The starting design is a 78-residue helical minibinder, seated against a mostly loop-built surface of an EfeO-type cupredoxin-like domain-containing protein from Actinomycetota. All structures and binding effects described here are inferred by computation, not observed in experiments.

Target sequence: MPTIRSLLLLVILCAGGMSCSSSGTASSCAPSGPTQTVDLKDFAFEPACIGASTGSTIALRNTGSTLHTFTITGTAIDQKLDGGADGQVSLAGIAPGTYAVVCTVHPQMTATLQVT

Starting binder: SSSSDEAVVKKVSKRIEEAMADGVEMKKIARLMRKLVKEYGLTGSQKKLFVKKAKIMFTPTQLAEVGGAVAEIAASAS

Backbone model:
């Protein structure tokens, strides 16, 4: 019965890598609570780890001087905010999960949204 | 610069920012910048104001990609 020892070694290697969790994008973002407002400025979202309930509304403020977007990847949500503008997005119809947020004007400007 | 110069530059800058928001790649943004400078007939003072706007509109990486167009427009402003 040497097969069981070989299977245990393979399982330990896979488990030791934590490959499903070690890509880590979803689990590295633990919001401290519901995010009411997200600031867009200096090519960044503040906070970069955003927490919200499905169906809730997130207030947005572009406190910079150039156009930014709050775009939730995999959804129809694409809110454009001119410099100095305020706005909001509704998470109505957005399933719980982890979403990438990006500014389409500045693709390196990213955040993570945890919907519960 | 005058308030009418700012209005023209704002219109040109808005068209560029909206193209960027629509996912237009930076080499096409550089071509669009050159095209709009000609289309709107920007004066030397409007070109200088546009170059100033361009420096805050792009990330440093994006500005490096369009820097040839920005430099060309700046040189043509004198």

On binder helix 1, K14 forms a salt bridge with target D82, and E17 hydrogen-bonds to target T66 while resting against L67. Binder M20 lies against target V105, and binder A21 makes a backbone hydrogen bond to target T104. Further along the binder, M57 makes a backbone hydrogen bond to target H106, T59 meets target F43 and H106, and Q62 hydrogen-bonds to the backbone of target V105. This design is the first incumbent, the running best on which each trial builds.

## Trial 1

E17P with Q62R ranks far lower than the incumbent. The variant has no reliable placement, so its contacts are unknown. Proline cannot reproduce the glutamate's hydrogen bond to target T66 and may distort helix 1, while arginine may not fit where Q62 meets target V105.

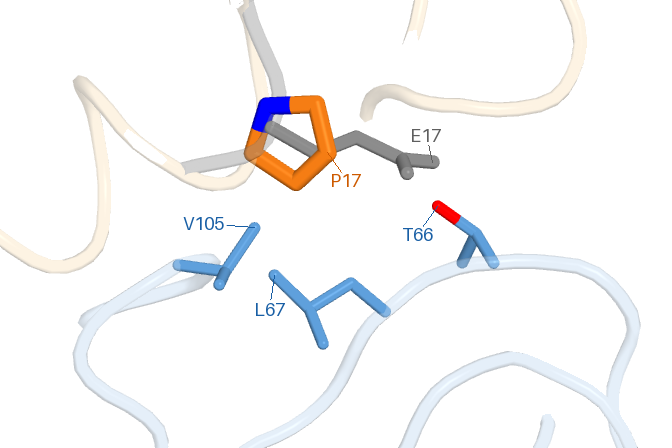
E17P overlaid on the earlier pose, with the old side chain gray, the new one orange, and target T66, L67 and V105 blue. Each close-up shows one of several predicted models, with close polar atoms joined by dashes; the description keeps to bonds found in a majority of the models.

## Trial 2

A21Q and T59W together rank far lower, and the binding mode becomes uncertain. Both add bulk at the interface, beside target T104 and against target F43 and H106 respectively, so either could crowd it.

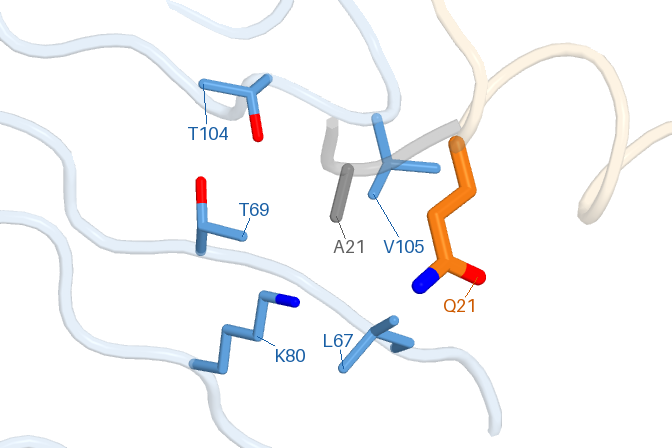
A21Q beside target L67, T69, K80, T104 and V105.

## Trial 3

With E17K, A21L and D22Y, all on helix 1, the design ranks far lower. No dependable pose emerges. Binder D22 only grazes target K80, making the charge reversal at E17, the partner of target T66, a plausible but unproven cause.

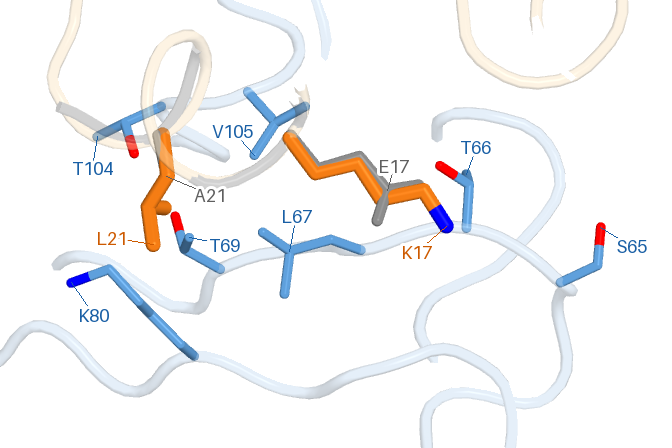
E17K and A21L overlaid on the earlier pose, near target T66, L67, K80 and V105.

## Trial 4

The combination of K14I, A21K and D22E ranks far lower and cannot be placed with confidence. Isoleucine cannot keep the salt bridge to target D82, and a lysine at binder position 21 might be repelled by target K80.

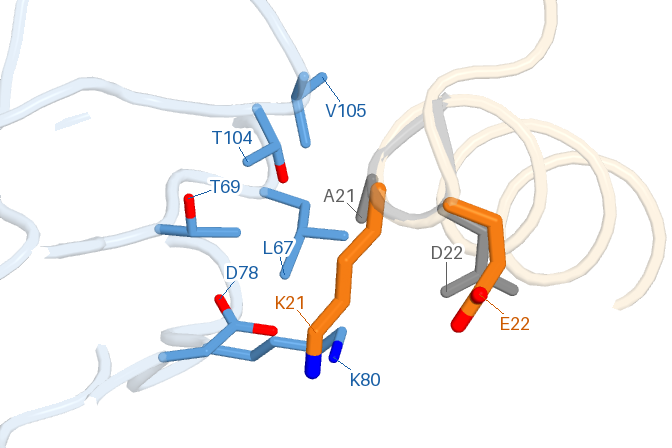
A21K and D22E overlaid on the earlier pose, near target L67, D78, K80 and V105.

## Trial 5

V24P, I56P and T61A yield a design that ranks far lower, with no settled pose. The old contacts explain little: binder V24 and T61 have no steady partner, and I56 just brushes target F43, S65 and T66. A proline in helix 3 may instead disturb the neighbouring M57.

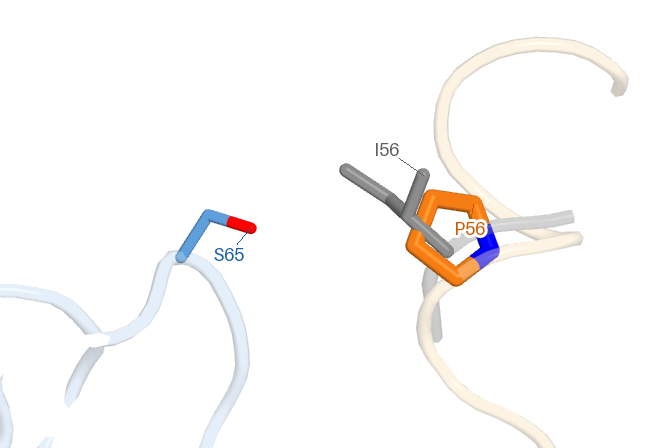
I56P overlaid on the earlier pose, near target S65.

## Trial 6

Carrying M20Q, A21I and F58L, the binder ranks far lower. Its placement is unresolved. Glutamine puts a polar amide where methionine covers the nonpolar target V105, though the branched isoleucine or the loop mutation near target F43 could also be responsible.

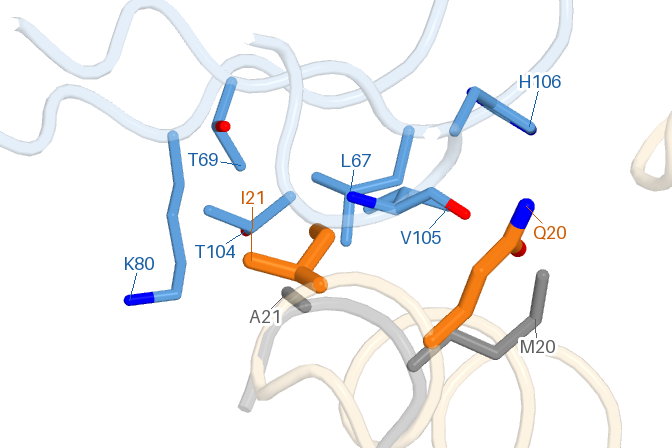
A21I and M20Q overlaid on the earlier pose, near target L67, T104, V105 and H106.

## Trial 7

E17M paired with I56P ranks far lower and gives no trustworthy complex. Methionine might still lie against target L67 but lacks the carboxylate that suits target T66, and proline again threatens helix 3.

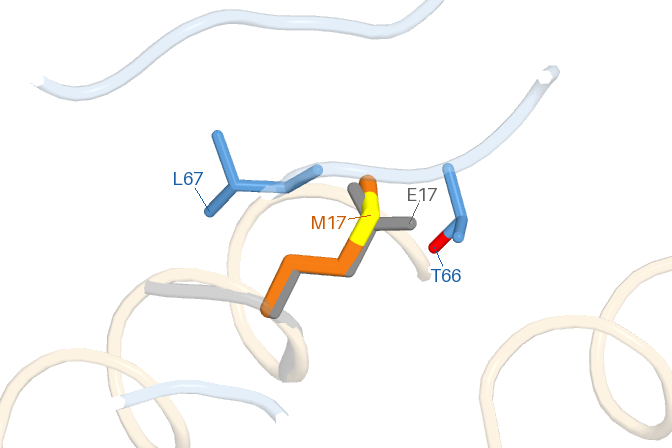
E17M overlaid on the earlier pose, near target T66 and L67.

## Trial 8

K52E with T59D ranks far higher, and both mutations enter the incumbent. In the binder loop, D59 still rests on target F43 but loses the threonine's contact with target H106. Position 52, on helix 3, has no steady partner before or after. These contacts do not explain the gain. Both mutations make the binder more negative, which may matter, but neither is tested alone.

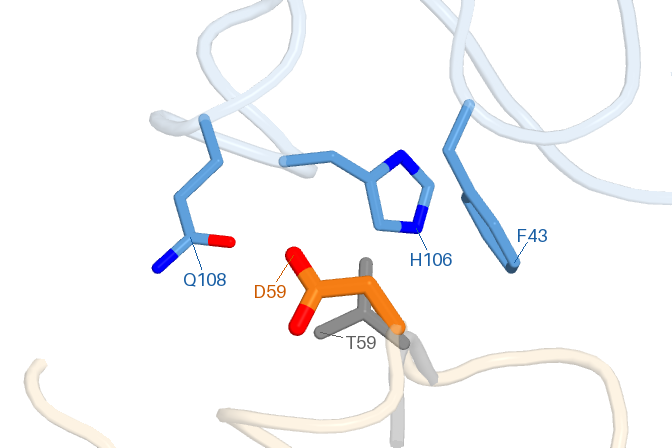
T59D beside target F43, H106 and Q108.

## Trial 9

E17I and Q62Y rank far lower than the new incumbent, leaving the pose in doubt. Isoleucine's side chain cannot hydrogen-bond to target T66, and a rigid tyrosine on helix 4 may be unable to reach the backbone of target V105 as glutamine does.

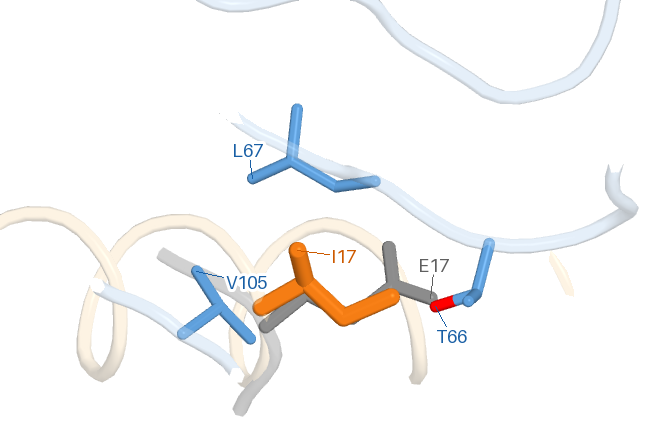
E17I beside target T66, L67 and V105.

## Trial 10

With K35E and K38R, the design ranks lower. Neither helix 2 position engages the target steadily in either form, so contacts offer no explanation. The result does caution against assuming that extra negative charge helps everywhere.

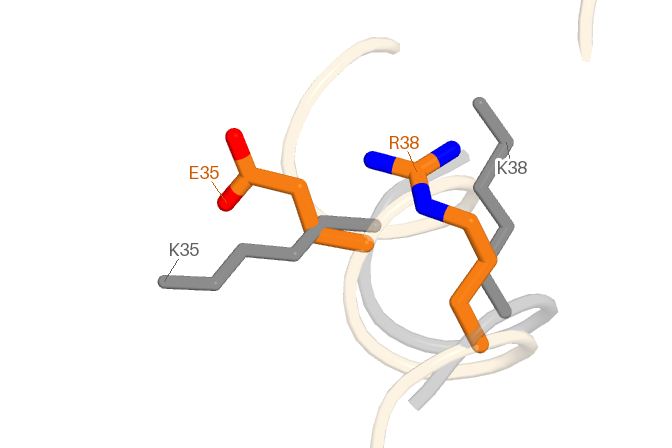
K35E and K38R, with no target residue close enough to draw.

## Trial 11

S13A, A21L and V24P together rank higher and are carried forward. Where A21 offers a backbone hydrogen bond to target T104, L21 nestles against target L67, K80 and V105. In the adjoining binder loop, P24 meets target V105 and P107, whereas valine has no lasting contact. Position 13 has no steady partner either way. Binder E17 also now sits close to the like-charged target D82, a possible cost.

Fuller coverage of the nonpolar patch around target V105 probably explains the gain, although no mutation is isolated. A21L and V24P also appear in trials 3 and 5, suggesting that those losses reflect the accompanying mutations or the earlier background.

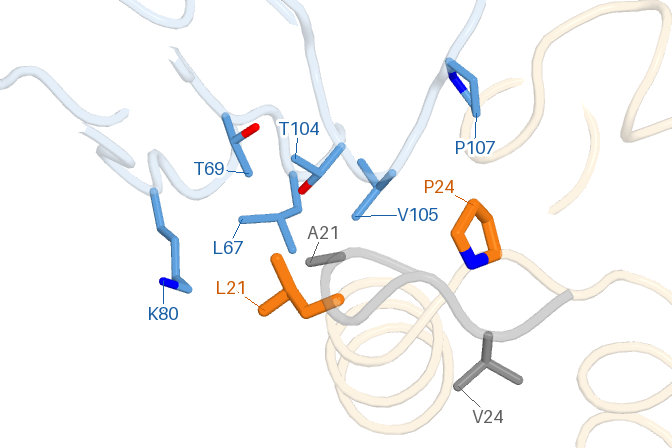
A21L and V24P beside target L67, K80, T104, V105 and P107.

## Trial 12

The set L21V, P24V and E52K ranks far lower. The shorter V21 keeps target V105 but no longer reaches L67 or K80, and binder V24 loses touch with target V105 and P107. This supports the value of covering that patch, although reverting position 52, still without a steady contact, may contribute.

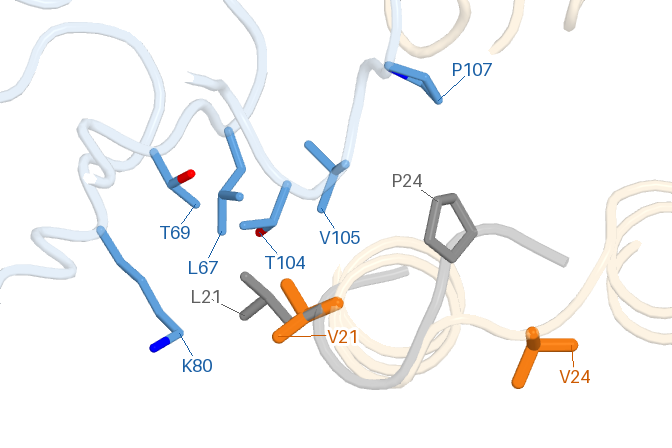
L21V and P24V beside target L67, K80, V105 and P107.

## Trial 13

Combining L21Q with T61A gives a design that ranks far lower. No convincing pose remains. Glutamine is probably a poor substitute for leucine against target L67 and V105, and alanine removes the hydroxyl with which the incumbent's T61 now hydrogen-bonds to target Q108.

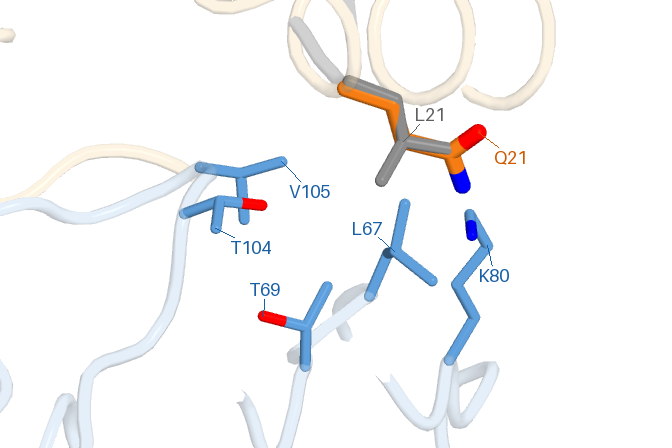
L21Q overlaid on the earlier pose, near target L67, K80 and V105.

## Trial 14

After K14Y, E17R and D59V, the binder ranks far lower and lacks a clear placement. Tyrosine gives up the salt bridge to target D82, and valine alters the loop at target F43. Arginine could in principle relieve the repulsion from D82, but it replaces the hydrogen-bond acceptor facing target T66 and the L67 backbone.

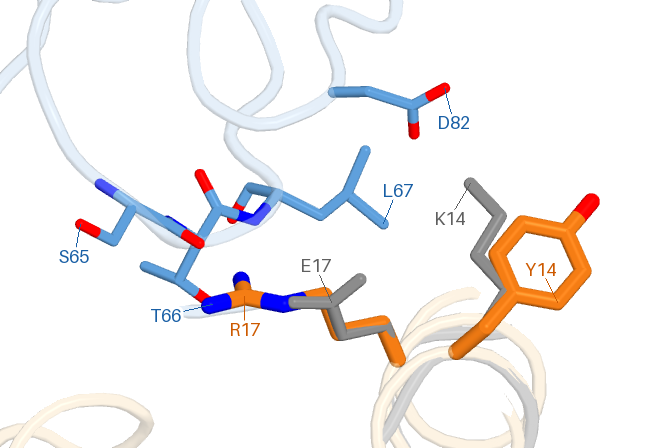
E17R and K14Y overlaid on the earlier pose, near target S65, T66, L67 and D82.

## Trial 15

E17D, M57Y and F58P rank far lower as a group, with the binding mode undetermined. Aspartate keeps the charge but may be too short to reach target T66 and L67. The other mutations could displace the binder backbone where it bonds to target H106.

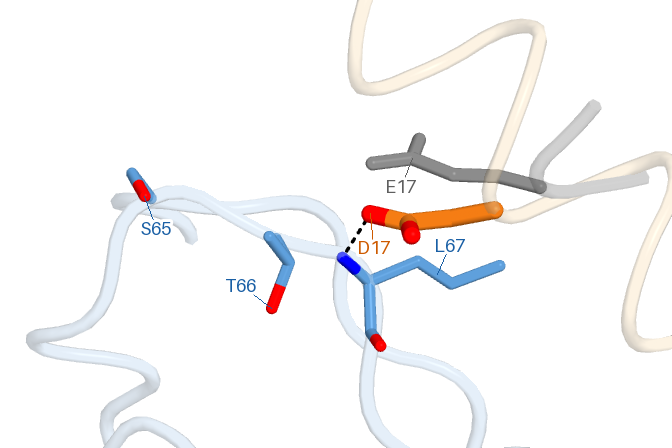
E17D beside target S65, T66 and L67.

## Trial 16

M20V plus L21H ranks far lower, and no firm pose results. Both positions cover target V105 in the incumbent, and a shorter valine beside a more polar histidine probably covers it less well.

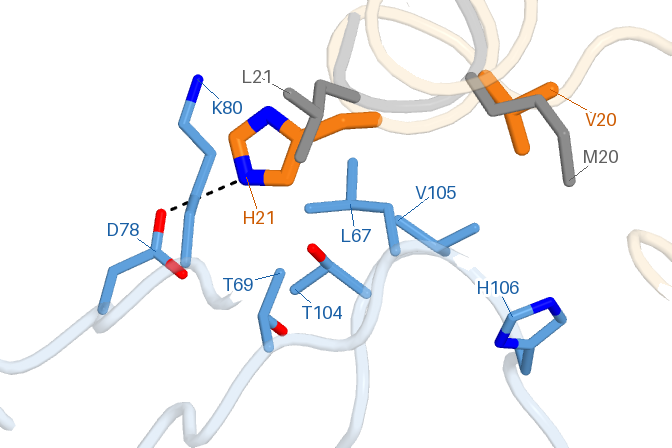
L21H and M20V beside target L67, K80, V105 and H106.

## The final design and what the target favors

The best design comes from trial 11. It carries S13A, A21L, V24P, K52E and T59D, ranks far higher than the start, and has a confidently predicted interface.

Final binder: SSSSDEAVVKKVAKRIEEAMLDGPEMKKIARLMRKLVKEYGLTGSQKKLFVEKAKIMFDPTQLAEVGGAVAEIAASAS

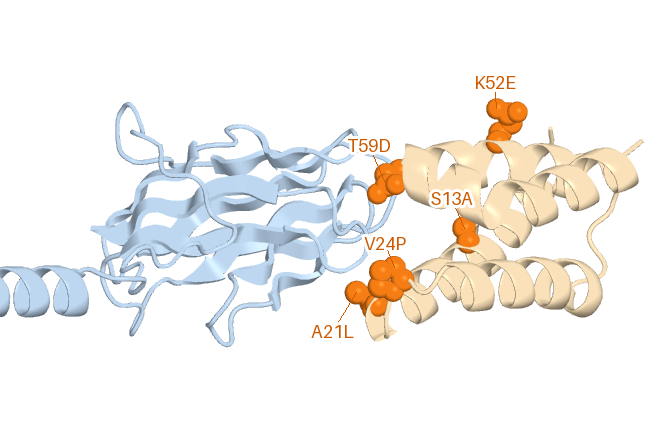
The final complex, with the target pale blue, the binder pale orange and side chains that differ from the start as orange spheres.

The predictions favor nonpolar side chains around target V105: binder M20, a leucine at 21 that also reaches target L67 and K80, and a proline at 24 that extends to target P107. They also favor retaining the binder's polar contacts: positive K14 with target D82, the E17 carboxylate with target T66 and L67, the T61 hydroxyl with target Q108, and the Q62 amide with the target V105 backbone. Binder M57 keeps its backbone bond to target H106, and binder K53, never mutated, bonds to the backbone of target S65. The binder's acidic E52 and D59 are favored as a pair, for reasons the contacts leave open.

Lower-ranking designs argue against replacing binder E17, placing polar or beta-branched residues at 20 or 21, and putting proline into helix 1 or 3. Every trial combines mutations, so each of these single-position preferences remains an inference.